Researcher: The target is kinetochore protein NDC80 from Dracunculus medinensis, possibly one domain of it: MINSGYQFSSNDALRNVTRKEFGAMFEFIVQQLDPNYKLNGKLEEIPKFFHDFGYPVVIKLSTMQTIGAAHTMPHLYGALSWLIDAIEENLEMLKREMEDQKLDLEKLQNLNDHLNENCQQLQMKKV

The starting binder is a nanobody: QVQLQESGGGLVQAGGSLRLSCAASGNIFLLSTMGWYRQAPGKEREFVAGILITGRTDYADSVKGRFTISRDNAKNTVYLQMNSLKPEDTAVYYCAVGRGYSLRGGDYTLYWGQGTQVTVSS

A model of the two together, with the target as the first chain:
């Protein structure tokens, strides 16, 4: 709901998040990649997940014990933002790959038509 | 732009085991799907096993319980552990990777390896 809009920012609201709420945010983001993904409250999987996904910053397992702390949350929200960007880039690359596949099919169809025409012409010249 | 290097194929007696590996290189950012397909002589290429970057797996019915797919996301490498091999498993096995999210692949771009021969003698 509407925060009163005074000097508070969305960063202040995000800093008050619980470990459970943070896990749910992470799970929701990964579900954009894999709709059936479940974290099942295993926050210790999050640092491994970021490492496996190629996040360039090491997230320590001990960081999961300080979720909600002012010194921790900017780093974790930076990691979530990176993950969102990574998923968006993956979807963009997939889109380009699918468009390239359509173009390659068109080129192959045109070549096939050309070869069939040439074969018919060669057979006619034999007669 | 994705290159695949397969290894681990060969000759094995029925009941034996092999482990296939496939390492991806090139434009490998966030390869969400990795898997294995196979093609026996005179047959169509068929799905064997797939794994998502999140760890979720699927298997063809003919290999369930005998084959295990896994991946090392940091190395962009997918593995297929094949146990209790049967002569019917004889085929060229192809590594496939892509950015789609369907475990069975089908309708989106997949990058393919060159294939590795698996021969199971009776």
């Amino acid at each position: 709901m509407i925060n009163s809009g005074y000097q508070f920012s969305s960063n202040d609201a995000l800093r008050n998040v619980t470990r459970k709420e943070f896990g749910a945010m992470f799970e929701f983001i990964v579900q954009q990649l894999d709709p059936n993904y479940k974290l099942n409250g295993k926050l210790e999987e999050i640092p491994k997940f970021f490492h496996d996904f190629g996040y360039p910053v090491v997230i320590k397992l001990s960081t999961m014990q300080t979720i909600g702390a002012a010194h921790t949350m900017p780093h974790l929200y930076g990691a979530l933002s990176w993950l969102i960007d990574a998923i968006e880039e993956n979807l963009e690359m997939l889109k380009r790959e699918m468009e390239d596949q359509k173009l390659d099919l068109e080129k192959l169809q045109n070549l096939n038509d050309h070869l069939n025409e040439n074969c018919q012409q060669l057979q006619m010249k034999k007669v | 732009q994705v290159q695949l290097q397969e290894s681990g194929g060969g000759l094995v007696q029925a009941g034996g085991s092999l482990r296939l590996s496939c390492a991806a290189s090139g434009n490998i950012f966030l390869l969400s799907t990795m898997g294995w397909y196979r093609q026996a002589p005179g047959k169509e290429r068929e799905f064997v096993a797939g794994i998502l970057i999140t760890g979720r797996t699927d298997y063809a019915d003919s290999v369930k319980g005998r084959f295990t797919i896994s991946r090392d996301n940091a190395k962009n490498t997918v593995y297929l552990q094949m146990n209790s091999l049967k002569p019917e498993d004889t085929a060229v096995y192809y590594c496939a990777v892509g950015r789609g999210y369907s475990l069975r692949g089908g309708d989106y771009t997949l990058y393919w390896g060159q294939g590795t021969q698996v021969t199971v003698s009776s």

Where does it sit?

Modeller: On a mostly helical surface of the target, where hydrophobic L33, F53, M93 and L94 lie among acidic D52, E89 and E97, beside a loop carrying D34 and N36. All structures and binding effects here are computed, not measured, and may be mistaken. Numbering is sequential along each chain, with no antibody scheme. Mutations are always in the binder, and the residues they touch are the target's.

Researcher: The first trial makes R to K at position 56, Y to W at 101 and Y to T at 111. What do the originals do?

Modeller: R56 in CDR2 forms a salt bridge with D34. In CDR3, Y101 rests on L33 and Y111 hydrogen-bonds to E97. The calculation strongly disfavors the set. No reliable pose emerges, so no single mutation can be blamed.

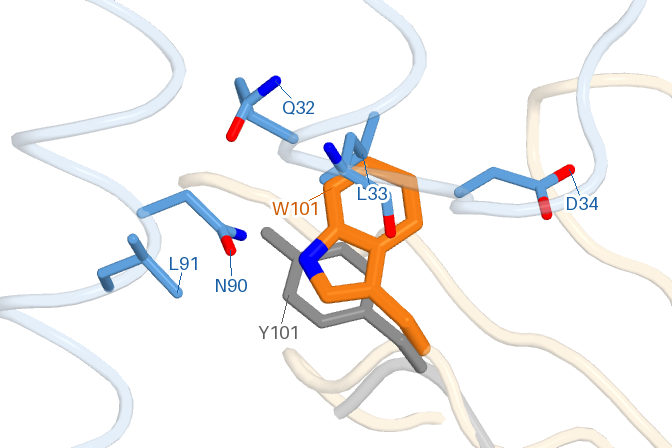
Y to W at 101, overlaid on the earlier pose near target L33, D34 and N90, with the old side chain gray, the new orange and the target blue. Each close-up shows one of several predicted models, with close polar atoms joined by dashes; only those that persist from model to model count as bonds in the text.

Researcher: What about N to G at 27, in CDR1, with R to P at 56?

Modeller: N27 only grazes M93, while R56 lies against N36 as well as pairing with D34. This scores far below the start, with its placement uncertain. Proline cannot form the salt bridge and also constrains the backbone, and either may matter.

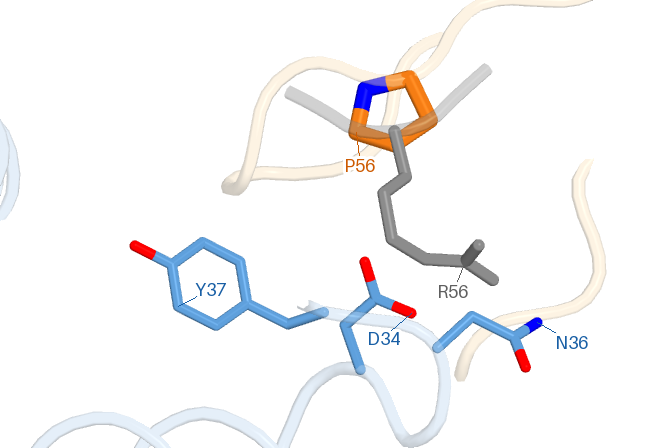
R to P at 56, near target D34, N36 and Y37.

Researcher: And Y to S at 108 with T to D at 109?

Modeller: In CDR3, Y108 brushes L94 and T109 sits against E97. The predicted effect is negative. The pose is unresolved, but an aspartate near E97 could be repelled.

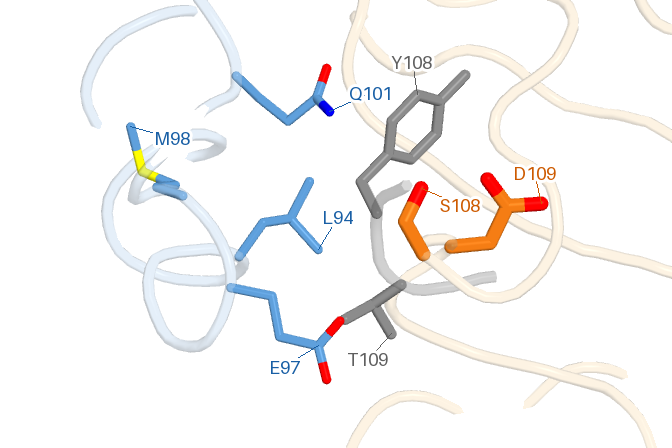
Y to S at 108 and T to D at 109, near target L94 and E97.

Researcher: Next, L to Y at 30 with T to N at 109?

Modeller: L30 in CDR1 packs against F53 and A86, and its backbone hydrogen-bonds to N90. T109 touches E97. The pair is heavily disfavored, and no dependable structure shows why.

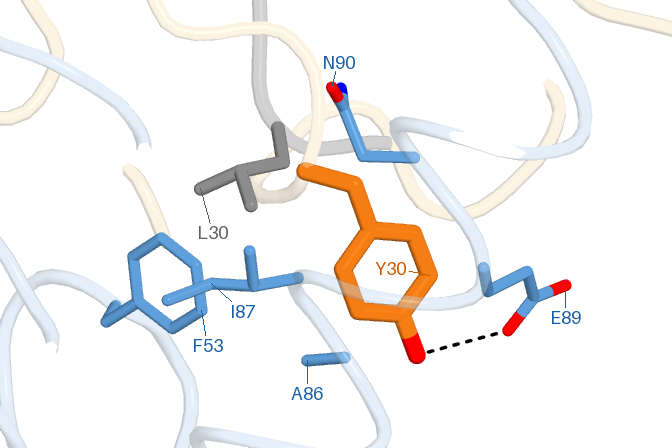
L to Y at 30, near target F53, A86 and N90.

Researcher: How about S to N at 32 with Y to A at 108?

Modeller: S32 in CDR1 rests on L33, and Y108 hardly reaches L94. This scores above the start, and both mutations carry into the current lead. N32 adds a hydrogen bond to the L33 backbone, while A108 stays marginal. Binder R56 gains a bond to the N36 backbone, though L30 loses its bond to N90. The longer amide's reach plausibly helps, but it is not tested alone.

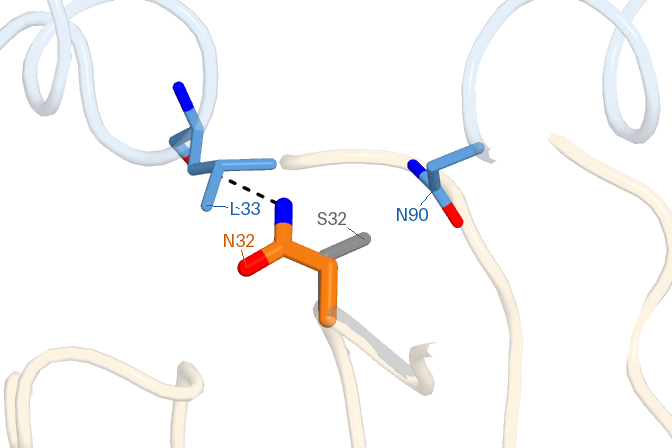
S to N at 32, near target L33 and N90.

Researcher: From there, L to M at 30 and L to F at 52?

Modeller: L30 now contacts L33, F53 and N90, and L52 in CDR2 lies against D34. The predicted effect is strongly negative. F52 still touches D34, but M30 trades L33 and F53 for M93, and binder R56 loses its backbone bond to N36. Leaving the hydrophobic patch around F53 may be costly.

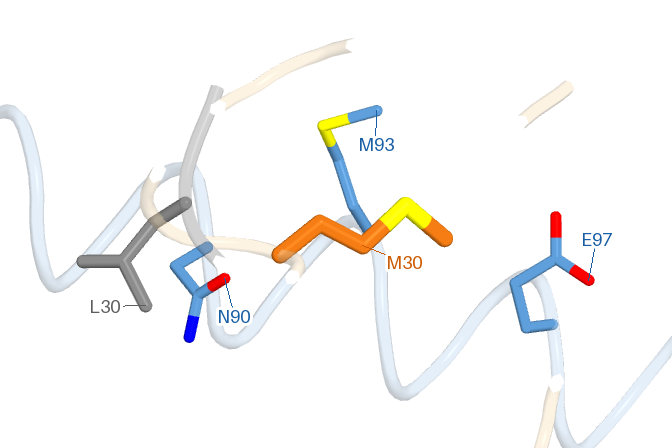
L to M at 30, with the old binder overlaid on the new pose, near target N90 and M93.

Researcher: N to Y at 32, together with Y to R at 101?

Modeller: N32 bonds to the L33 backbone, and Y101 now leans on P35. The variant falls far below the current lead and has no trustworthy pose. Tyrosine may be too bulky to replace that amide.

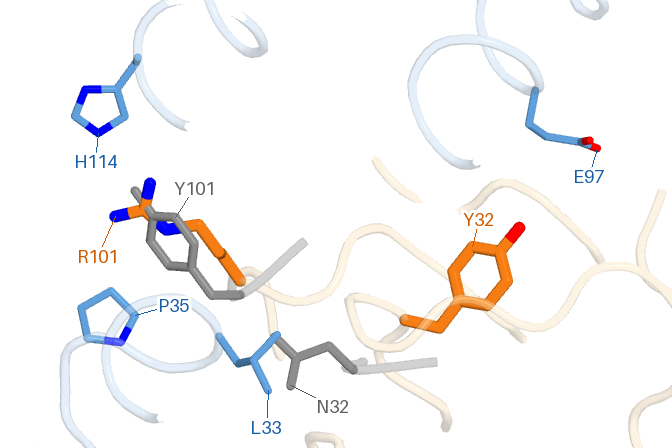
N to Y at 32 and Y to R at 101, near target L33 and P35.

Researcher: Suppose we take L to A at 30, R to G at 99 and G to R at 100?

Modeller: L30 covers L33 and F53. R99 in CDR3 lies along M93 and L94, forms a salt bridge with E97 and bonds to N90 through its backbone. G100 skims L94. The calculation sharply disfavors this and cannot place the binder. Moving the arginine along by one apparently fails to make up for the side chains removed.

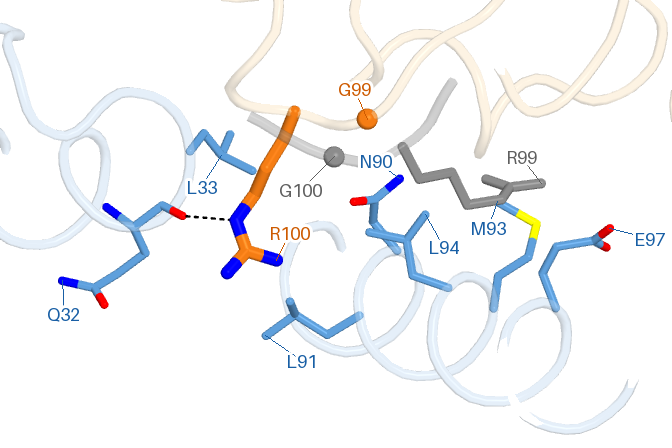
R to G at 99 and G to R at 100, near target M93, L94 and E97.

Researcher: What of N to Y at 32 with R to W at 99?

Modeller: These replace the bond to L33 and the salt bridge to E97. The result scores far below the current lead. The binder shifts, putting Y32 on L94 and W99 on L94, L108 and L111 of the target. The new hydrophobic contacts seem a poor exchange for the polar ones.

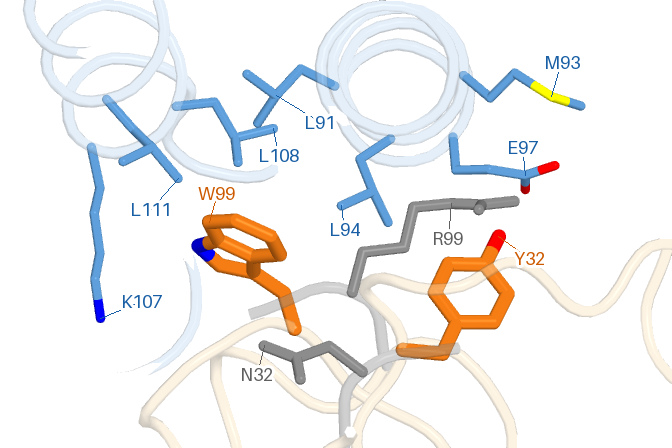
R to W at 99 and N to Y at 32, near target L94, E97, L108 and L111.

Researcher: R to F at 56 with G to K at 100?

Modeller: R56 holds D34 and the N36 backbone, whereas G100 has little contact. The predicted effect is large and negative, with no settled pose. A phenyl ring can supply neither of arginine's polar interactions, a possible cause.

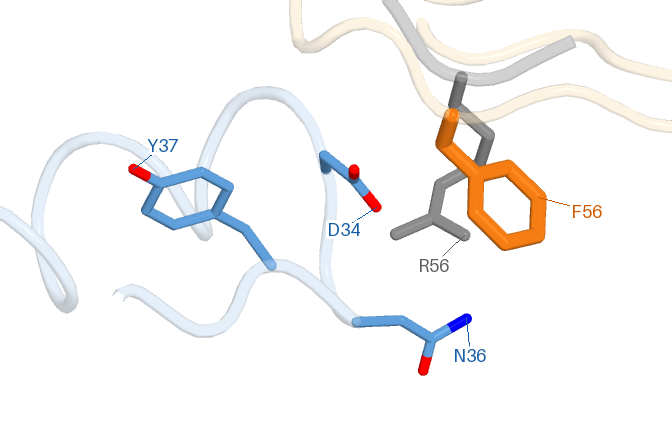
R to F at 56, near target D34, N36 and Y37.

Researcher: F to N at 29 with R to N at 99?

Modeller: F29 in CDR1 sits on A86, and R99 reaches E97. This is strongly disfavored. The geometry is uncertain, but short, neutral asparagine offers neither the ring's packing nor arginine's charge.

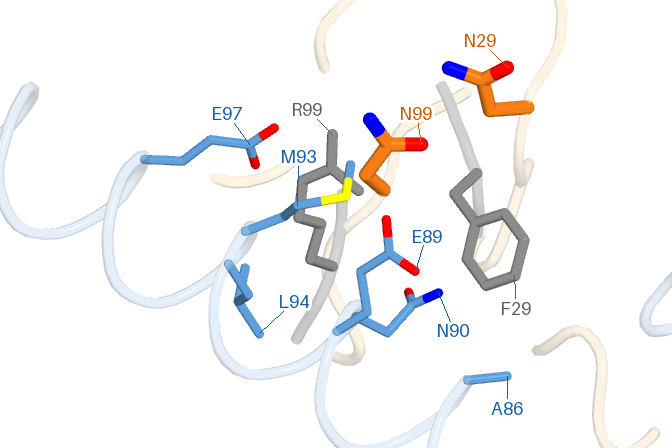
F to N at 29 and R to N at 99, near target A86, M93 and E97.

Researcher: And R to I at 56 with R to N at 99?

Modeller: Those arginines pair with D34 and E97, respectively. The variant scores far below the current lead and finds no convincing pose, perhaps because both acidic residues lose their partners.

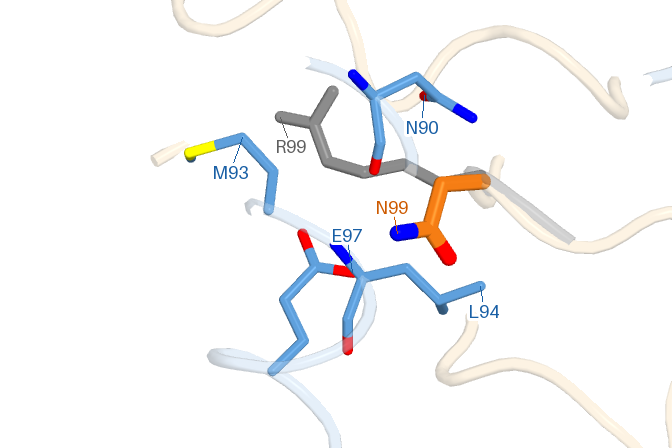
R to N at 99, overlaid on the earlier pose near target M93, L94 and E97.

Researcher: T to S at 109 with Y to G at 111?

Modeller: In the current lead, T109 hydrogen-bonds to Q101, and Y111 both packs and bonds with E97. The predicted effect is steeply negative, and the placement unclear. Serine keeps a hydroxyl, so losing the tyrosine is my suspicion, though unproven.

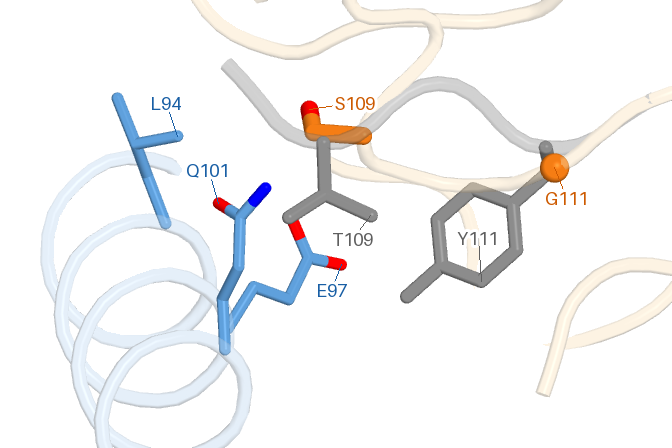
T to S at 109 and Y to G at 111, overlaid on the earlier pose near target E97 and Q101.

Researcher: F to W at 29 with R to T at 99?

Modeller: F29 contacts A86, and R99 spans M93, L94 and E97. The calculation disfavors this by a wide margin. In a shifted pose, W29 meets F53 and T99 meets M98. Again, the missing salt bridge may contribute.

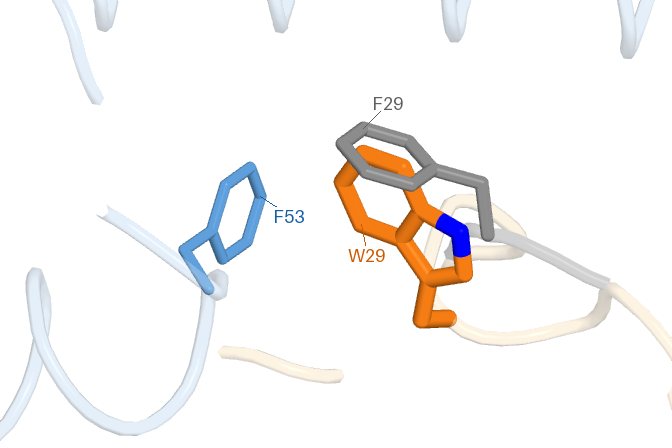
F to W at 29, with the old binder overlaid on the new pose, near target F53.

Researcher: What happens with F to R at 29, L to Y at 30 and A to W at 108?

Modeller: F29 touches A86, L30 touches L33, F53 and N90, and A108 scarcely meets L94. The set is favored, and all three join the current lead. R29 forms a salt bridge with E89. Y30 keeps leucine's contacts, adds A86 and I87, and hydrogen-bonds to N90. W108 covers L94 and M98. Each looks chemically suited, so the credit cannot be divided. Y30 was also in a disfavored pair earlier, which suggests context matters.

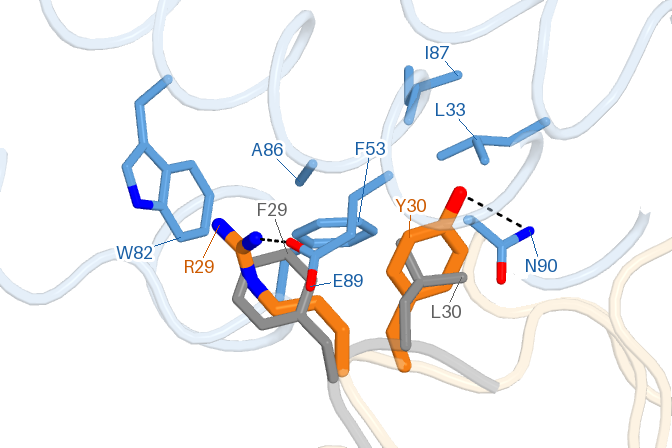
F to R at 29 and L to Y at 30, near target F53, A86, E89 and N90.

Researcher: Then Y to W at 101 with W to R at 108?

Modeller: Y101 rests on P35, and W108 on L94 and M98. This scores above the current lead and replaces it. The pose shifts, and W101 packs against L33, D34, F49 and F53 while hydrogen-bonding to N90. R108 makes a backbone bond to Q101. Binder Y30 now bonds to E89 and the A86 backbone, and N32 releases the L33 backbone. The indole probably suits this patch by combining a broad ring with a donor, although it did not rescue the first trial.

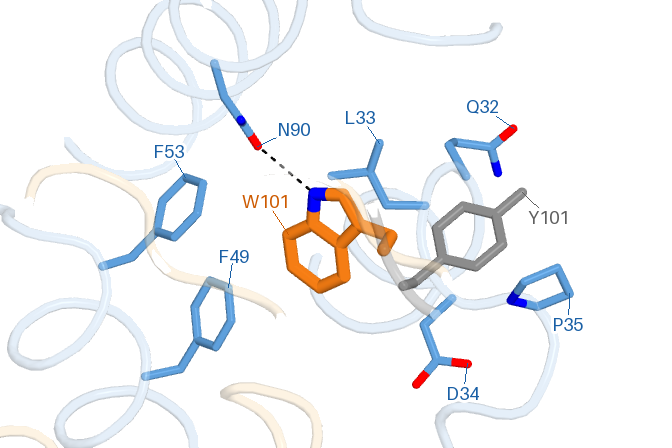
Y to W at 101, near target L33, F49, F53 and N90.

Researcher: Y to K at 30 with R to K at 56?

Modeller: Y30 lies across F53, A86, E89, N90 and M93, and R56 pairs with D34. The predicted effect is strongly negative. K30 gains a salt bridge to E89 but loses the bond to A86, while K56 touches D34 without a salt bridge. Positive charge alone seems insufficient.

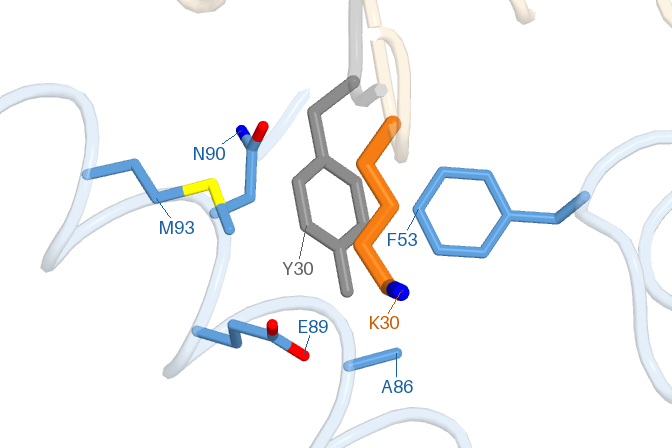
Y to K at 30, near target F53, A86 and E89.

Researcher: And R to S at 99, R to K at 108 and Y to F at 111?

Modeller: R99 and Y111 both grip E97, and the R108 backbone bonds to Q101. This scores far below the current lead. The binder moves, S99 touches L94, K108 has no stable contact, and F111 packs on E97 and Q101 without a hydrogen bond. Losing both side-chain bonds to E97 is a likely reason.

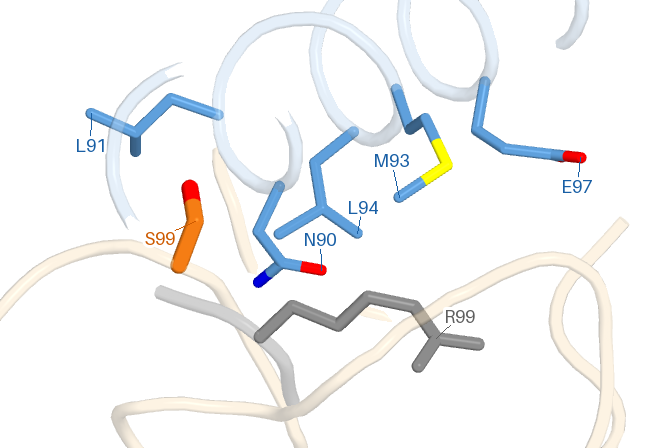
R to S at 99, near target M93, L94 and E97.

Researcher: Which design comes out best overall?

Modeller: The one carrying R29, Y30, N32, W101 and R108, which scores far above the start and has a confidently predicted interface: QVQLQESGGGLVQAGGSLRLSCAASGNIRYLNTMGWYRQAPGKEREFVAGILITGRTDYADSVKGRFTISRDNAKNTVYLQMNSLKPEDTAVYYCAVGRGWSLRGGDRTLYWGQGTQVTVSS

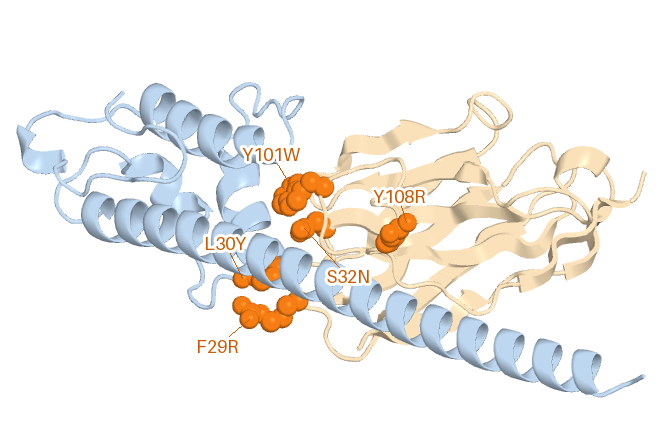
The final complex, with the target pale blue, the binder pale orange and side chains that differ from the start as orange spheres.

Researcher: So what does this target want from a binder?

Modeller: The predictions favor arginines at binder positions 29, 56 and 99, facing the target's E89, D34 and E97, with Y111 also bonding to E97. Between these they favor aromatics that can hydrogen-bond, Y30 and W101, over the patch around target F53, and a compact amide at 32, which ends up bonding to target N90. Position 108 accepts varied side chains.

Avoid replacing R56 or R99, even with lysine at 56, and be wary of tyrosine at 32, an acid at 109 or removing the hydroxyl at 111. Every trial combines mutations, so these are inferred patterns, and real binding remains unknown.